Engineer: The target is an ANTAR domain-containing protein from Streptomyces sp. SID14478, possibly just one domain of it.

Target sequence: MAALHAKAEELEKENLQLKSALVSHAVIDQALGVIIAAGHLSPAEAWDALREISMHTNIKVRLVAQSLVDWGSSGWLCAEIYTELERQLCGRRAFATGEAEGPP

Starting minibinder: QSAKEMLKQTEKIFKVKENKKLSALSLRMMLENLKAGAKQVVKERNSEAAKKLIKKIDKQLRKLRDEKFDDKLRKELRKEYKKLLKELKKIVNN

A model of the two together, with the target as the first chain:
Amino acid sequence: MAALHAKAEELEKENLQLKSALVSHAVIDQALGVIIAAGHLSPAEAWDALREISMHTNIKVRLVAQSLVDWGSSGWLCAEIYTELERQLCGRRAFATGEAEGPP
Amino acid sequence: QSAKEMLKQTEKIFKVKENKKLSALSLRMMLENLKAGAKQVVKERNSEAAKKLIKKIDKQLRKLRDEKFDDKLRKELRKEYKKLLKELKKIVNN
């Protein structure tokens, strides 16, 4: 009885950890899709943008990702993440396409 | 997040951009963020003024989508954004 209860608790803990990891991956993948669509970026560029936003804001990648998913739904993004997302999208578009922000 | 907090952050975004040349992407992001703030006011108070403001913001978004983006449109949209932001501030602060 005691050994069976201990095993059950271990499996429940493992199950919870696996579910948490799956949710984190899904949110990040959704955010990549938002960035790809918003910036017309490649998946690799979207990954780099997400990482750079997280590094520059000092906000965990999963939390940045959740904010970007919410932005895709609502159009709202807090100023700190907004500023870094815009920097990433404008910089990468100009580099990748040659499109300038201001024409001569 | 309340409409007041959203307005504070929106004003912070515009302050940083006050003397910068705005891209079409930047203007679109600014207008969408402003629209989200106006929608939050509607959610909080069912404000008819905020509903009218949303229609004005959508008009500018359609211009940005449909017209050639050049210096004339850039200046027009920046000027209009400033007016729309002041209007939202008035609604939020009564």

Analyst: Every structure and outcome here is a computed prediction, with nothing measured in a lab.

Engineer: What does Lys17 to Arg do in the binder's first helix?

Analyst: Predicted binding is stronger, so this candidate becomes the running best. Lysine forms a salt bridge with the target's Glu86. Arginine keeps it, lies against the target's Tyr82 and Glu86, and hydrogen-bonds to Thr83. Its broad, flat tip probably lets it serve several neighbours at once.

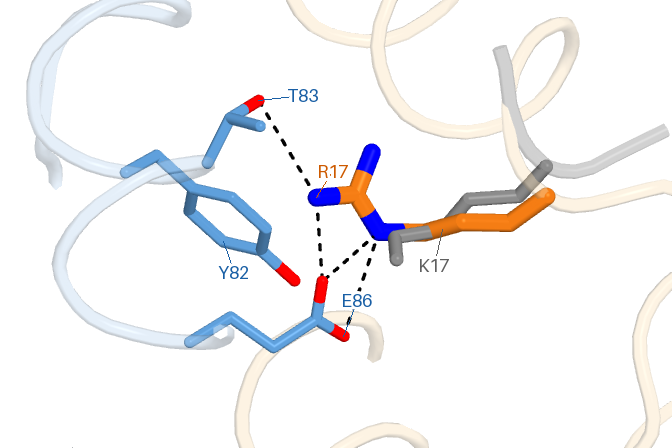
Lys17 to Arg beside the target's Tyr82, Thr83 and Glu86, with the old side chain gray, the new one orange and target residues blue. In every panel, a dashed line is a polar contact in that particular model; only those that persist from model to model count as bonds in the text.

Engineer: With Arg17 in place, what about Met29 to Ile in the second helix?

Analyst: Computed binding goes down sharply, so Met29 stays. Methionine nestles among the target's Trp71, Tyr82, Leu85 and Glu86, while the isoleucine candidate cannot be docked reliably. A shorter, branched side chain may fit this largely hydrophobic site poorly.

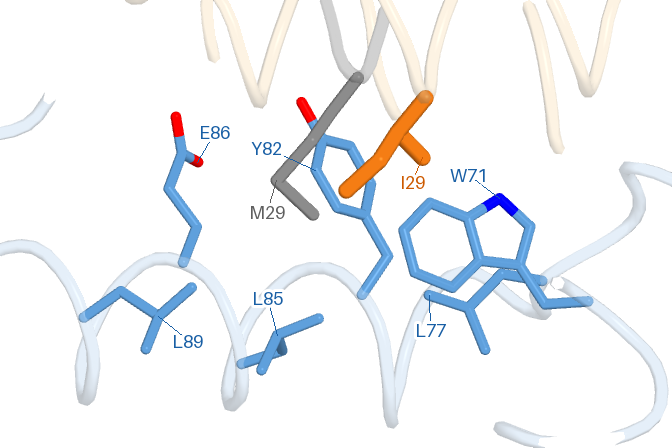
Met29 to Ile, with the target's Trp71, Leu77, Tyr82, Leu85, Glu86 and Leu89.

Engineer: And Thr10 to Tyr in the first helix?

Analyst: Predicted affinity decreases greatly, and the mutation is dropped. Threonine only grazes the target's Trp76. With tyrosine the complex is uncertain, perhaps because the ring lacks room.

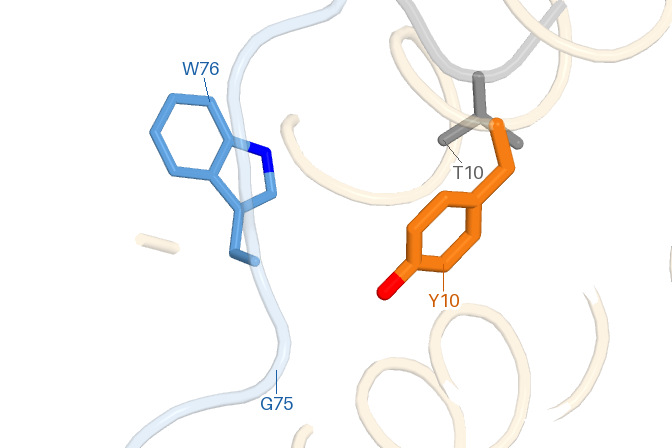
Thr10 to Tyr, near the target's Gly75 and Trp76.

Engineer: How does Gln1 to Lys fare at the binder's N-terminus?

Analyst: Predicted binding is weaker, so glutamine remains. Both side chains rest against the target's Trp76, and the binder's Lys12 gains contact with the target's Ala79. These contacts don't explain the decline.

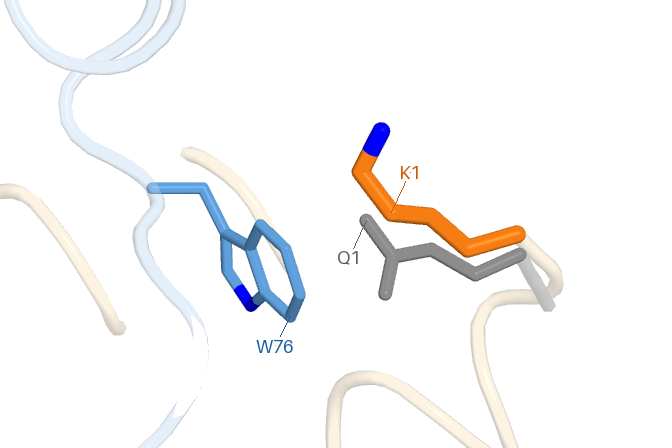
Gln1 to Lys, with the target's Trp76.

Engineer: What happens with Met6 to Leu in the first helix?

Analyst: Computed binding goes down a long way, and Met6 is kept. Methionine leans on the target's Trp76, but leucine leaves the binder's placement in doubt. A flexible, sulfur-bearing chain may follow the aromatic ring better than a forked one.

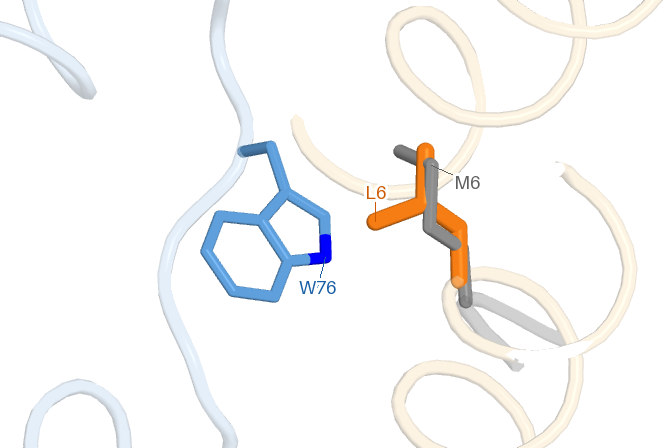
Met6 to Leu, beside the target's Trp76.

Engineer: What about Glu32 to Arg in the second helix?

Analyst: Predicted affinity increases, and Arg32 joins Arg17 in the running best. Glutamate just brushes the target's Gly75. Arginine settles against that glycine and hydrogen-bonds to the backbone of the target's Trp71 and Gly72. Carbonyl oxygens near a helix end often welcome a positive hydrogen-bond donor, which likely explains the gain.

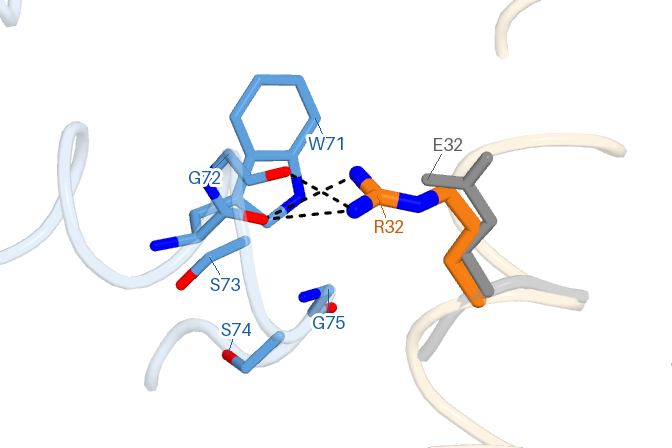
Glu32 to Arg, with the target's Trp71, Gly72, Ser73, Ser74 and Gly75.

Engineer: Back in the first helix, what does Gln9 to Glu do?

Analyst: Predicted binding is about the same, so Gln9 stays. Glutamate preserves the contact with the target's Trp76 and the hydrogen bond to Ala79's backbone, but loses Cys78. The binder's Lys12 also picks up the target's Ala79. The similar shape seems to suffice despite the charge.

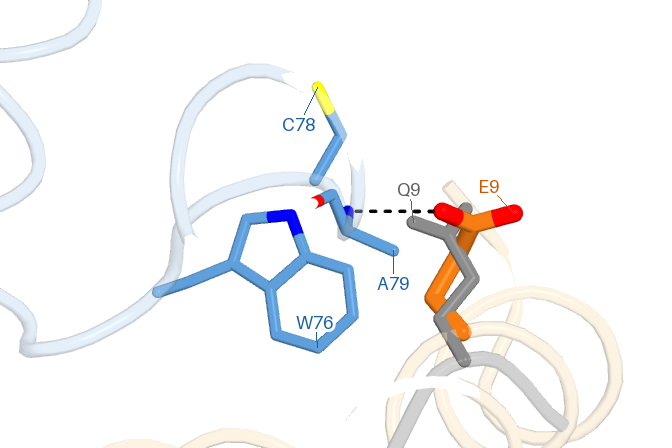
Gln9 to Glu, with the target's Trp76, Cys78 and Ala79.

Engineer: And Met30 to Val in the second helix?

Analyst: Predicted affinity decreases steeply, so valine is set aside. Met30 hydrogen-bonds through its backbone to the target's Tyr82, and the valine candidate has no dependable bound arrangement. Valine branches right beside the backbone, which may unsettle the helix presenting that bond.

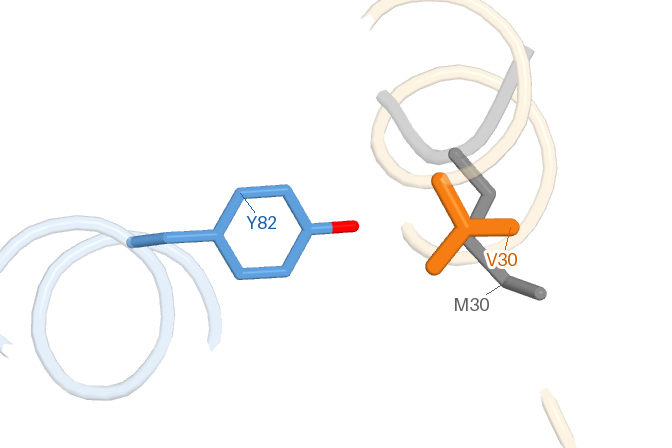
Met30 to Val, beside the target's Tyr82.

Engineer: What about Lys21 to Arg, in the loop between those helices?

Analyst: Computed binding is essentially unchanged, and the running best keeps lysine. Neither side chain makes lasting contact with the target, so arginine apparently has nothing to add here.

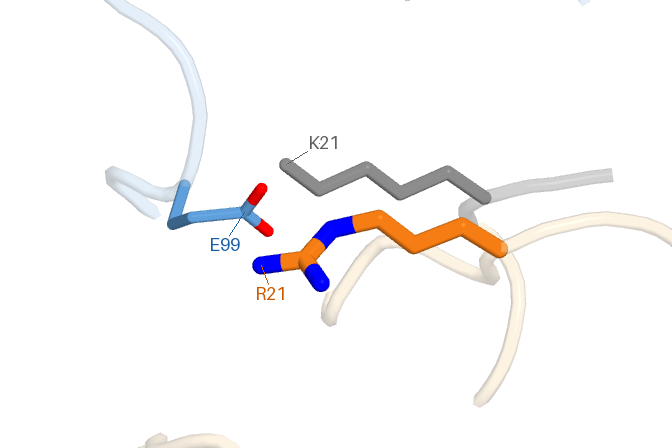
Lys21 to Arg, shown with the target's Glu99.

Engineer: How does Met29 to Tyr turn out?

Analyst: Predicted binding is much weaker, so methionine remains. Tyrosine keeps the target's Trp71 and Tyr82, and touches Leu77 with a hydrogen bond to its backbone, but gives up Leu85 and Glu86.

Elsewhere, the binder's Leu25 gains contact with the target's Tyr82, and the binder's Ser26 hydrogen-bonds to it. The binder's Gln1 loses its hydrogen bond to the target's Trp76, while Ile13 and Arg17 lose their packing against the target's Tyr82 and Glu86, respectively. The ring seems to force a rearrangement that costs more than the new bonds repay.

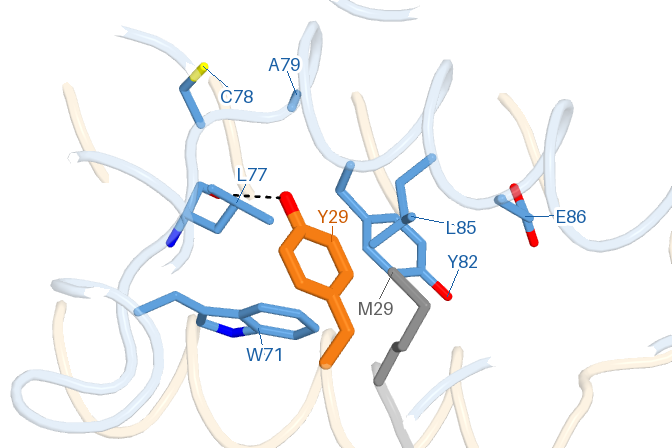
Met29 to Tyr, with the target's Trp71, Leu77, Cys78, Ala79, Tyr82, Leu85 and Glu86.

Engineer: And Asn33 to Trp, a turn further along?

Analyst: Computed binding goes down heavily, and Asn33 is retained. Asparagine fits against the target's Trp76 and Tyr82. Tryptophan yields no trustworthy complex, plausibly because it is too bulky beside those rings.

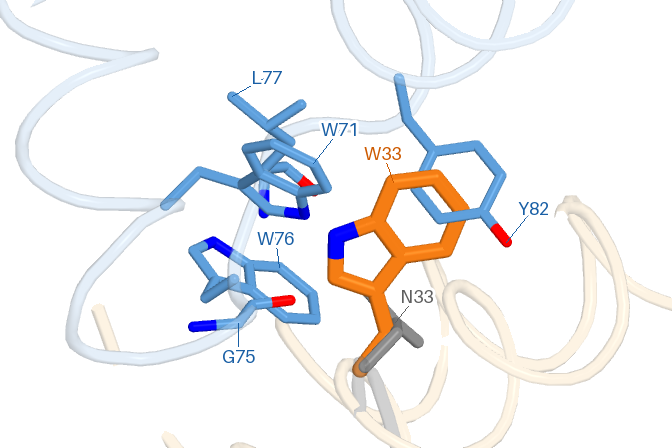
Asn33 to Trp, laid onto the earlier design's pose, with the target's Trp71, Gly75, Trp76, Leu77 and Tyr82.

Engineer: What does Arg32 to Phe do?

Analyst: Predicted affinity decreases markedly, so Arg32 stays. Phenylalanine cannot donate arginine's hydrogen bonds to the backbone of the target's Trp71 and Gly72, and the docking becomes uncertain. Glutamate lacked those bonds too, so the ring itself may also fit badly by the target's Gly75.

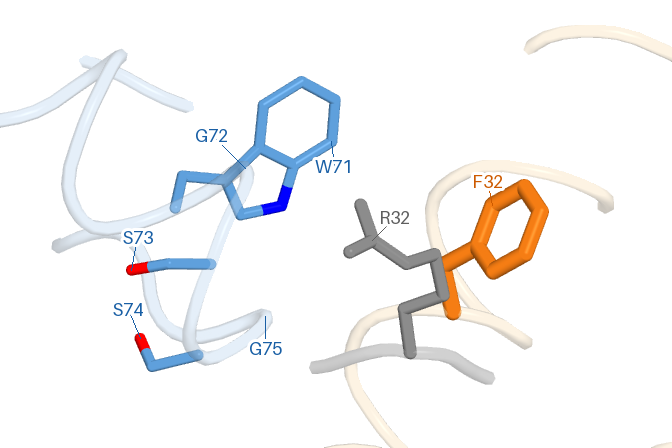
Arg32 to Phe, with the target's Trp71, Gly72, Ser73, Ser74 and Gly75.

Engineer: What about Met29 to His?

Analyst: Predicted binding is far weaker, and the running best stands. No reliable arrangement replaces methionine's fit against the target's Trp71, Tyr82, Leu85 and Glu86. Together with isoleucine and tyrosine, histidine suggests the site prefers a flexible, unbranched, nonpolar chain.

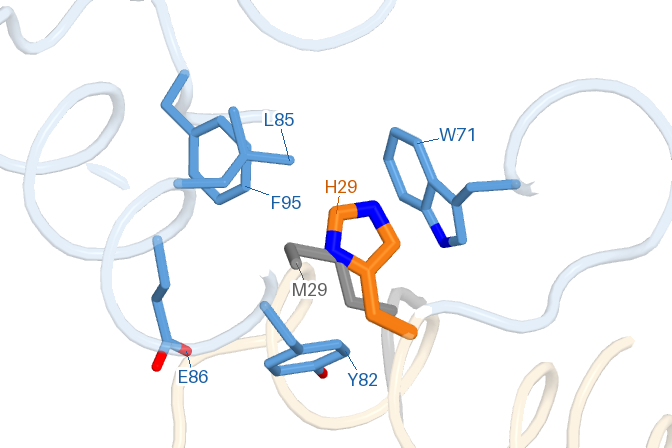
Met29 to His, with the target's Trp71, Tyr82, Leu85, Glu86 and Phe95.

Engineer: And Ala36 to Lys in the second helix?

Analyst: Computed binding goes down substantially, so alanine is kept. Its methyl group sits against the target's Trp76. Lysine leaves the binding mode unresolved, perhaps because a long chain prevents that close approach.

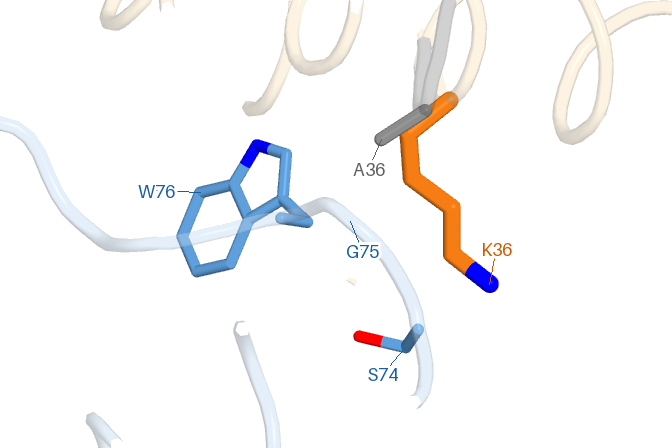
Ala36 to Lys, near the target's Ser74, Gly75 and Trp76.

Engineer: How does Ser26 to Arg fare, earlier in that helix?

Analyst: Predicted affinity decreases sharply, and Ser26 remains. Serine hydrogen-bonds to the target's Glu86. Arginine could in principle pair with that acid, yet the binder can't be placed with confidence. Space may matter more than charge here.

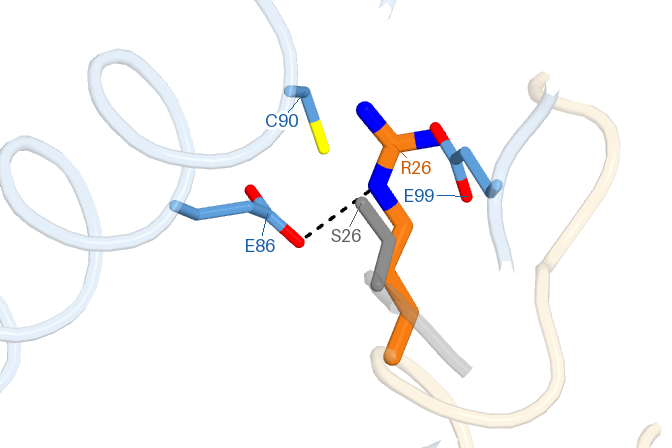
Ser26 to Arg, with the target's Glu86, Cys90 and Glu99.

Engineer: What happens with Ala36 to Leu?

Analyst: Predicted binding is much weaker, so Ala36 stays. Alanine's snug contact with the target's Trp76 gives way to an uncertain complex. Since charged lysine and nonpolar leucine both do poorly, size is the likely problem.

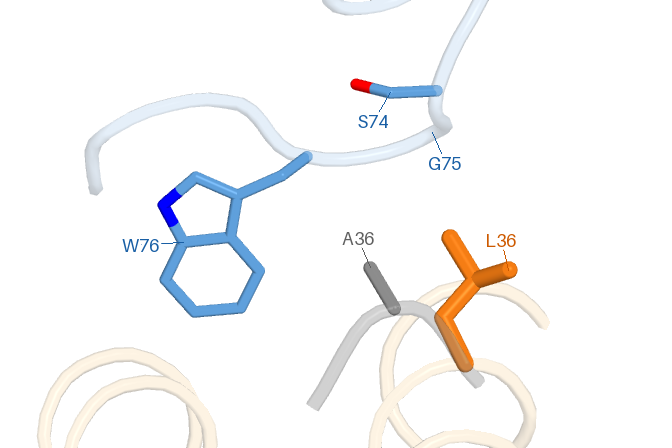
Ala36 to Leu, near the target's Ser74, Gly75 and Trp76.

Engineer: And Gln1 to Leu?

Analyst: Computed binding holds about level, and the mutation isn't adopted. Leucine still touches the target's Trp76 but lacks glutamine's hydrogen bond to it. That bond appears dispensable, so lysine's earlier decline may reflect its charge.

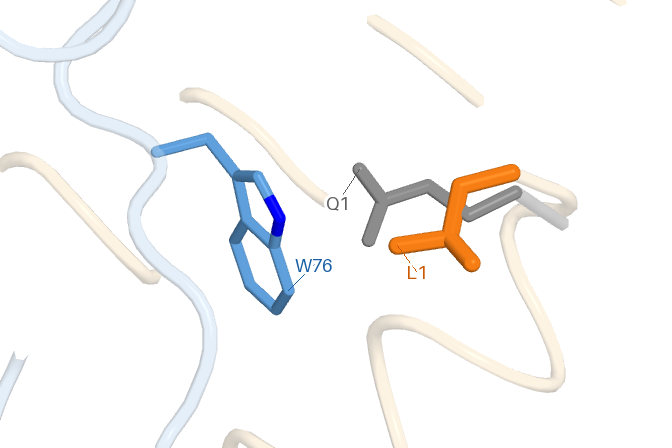
Gln1 to Leu, with the target's Trp76.

Engineer: What about Leu25 to Phe in the second helix?

Analyst: Predicted affinity decreases greatly, so leucine is retained. It makes hydrophobic contact with the target's Leu89 and Cys90. Phenylalanine gives no convincing placement, possibly because its rigid ring crowds that patch.

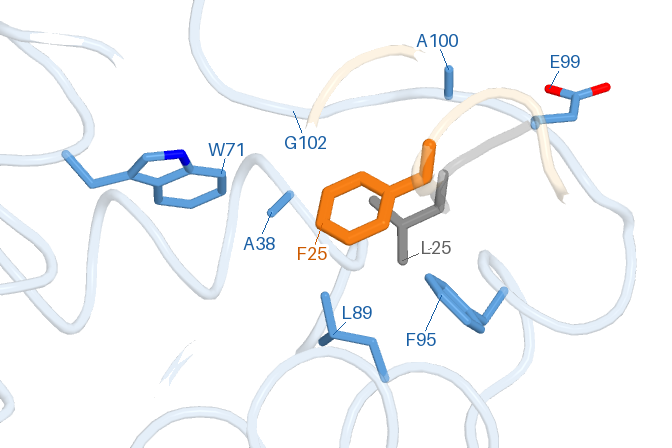
Leu25 to Phe, with the target's Ala38, Trp71, Leu89, Phe95, Glu99, Ala100 and Gly102.

Engineer: What does Met30 to Leu do?

Analyst: Computed binding goes up, making this candidate the running best. The backbone hydrogen bond to the target's Tyr82 is unchanged, so contacts don't explain the gain. Leucine favors helices and branches further out than valine, so it may steady a helix that valine disturbs.

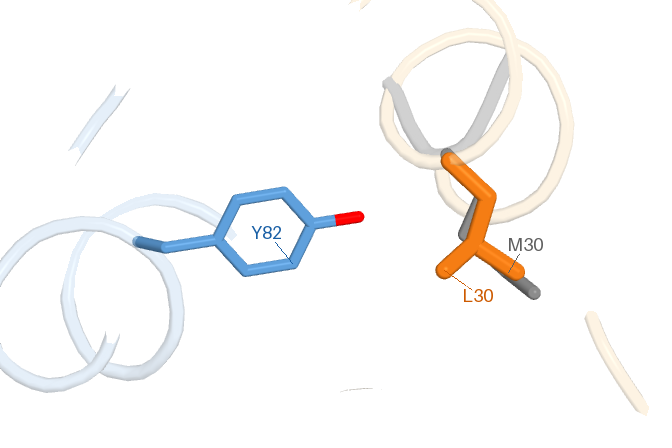
Met30 to Leu, beside the target's Tyr82.

Engineer: Which design is best overall?

Analyst: The one combining Lys17 to Arg, Glu32 to Arg and Met30 to Leu. Its predicted binding is far stronger than the starting design's, and its interface is confidently modelled.

Final sequence: QSAKEMLKQTEKIFKVRENKKLSALSLRMLLRNLKAGAKQVVKERNSEAAKKLIKKIDKQLRKLRDEKFDDKLRKELRKEYKKLLKELKKIVNN

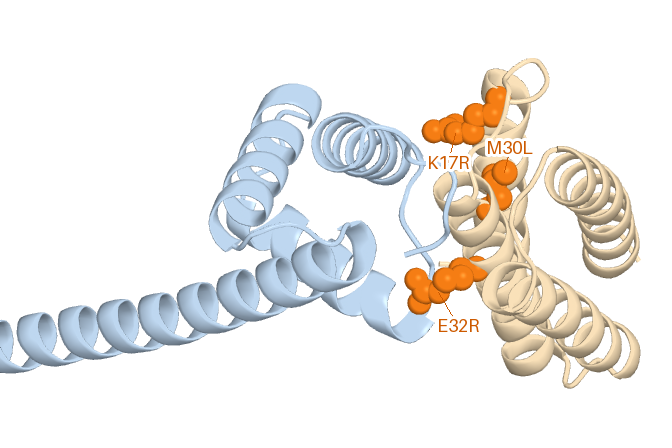
The whole final complex, with the target pale blue, the binder pale orange and side chains that differ from the start as orange spheres.

Engineer: So what does this target want from a binder?

Analyst: The predictions favor close-fitting side chains around the target's Trp76 and the helix carrying Tyr82, Glu86 and Leu89. On the binder, that means flexible methionines at 6 and 29, leucine at 25, and small residues at 26, 33 and 36, here serine, asparagine and alanine. Ile13 supplies further packing, though no candidate varies it.

They also favor arginine where it has hydrogen-bond partners: at 17 for the target's Thr83 and Glu86, and at 32 for the backbone of the target's Trp71 and Gly72. Leucine is preferred at 30, while glutamate at 9, arginine at 21 and leucine at 1 make little difference.

They disfavor rings at binder positions 10, 25, 29, 32 and 33, long side chains at 26 and 36, branching at 6 and 29, valine at 30 and lysine at 1.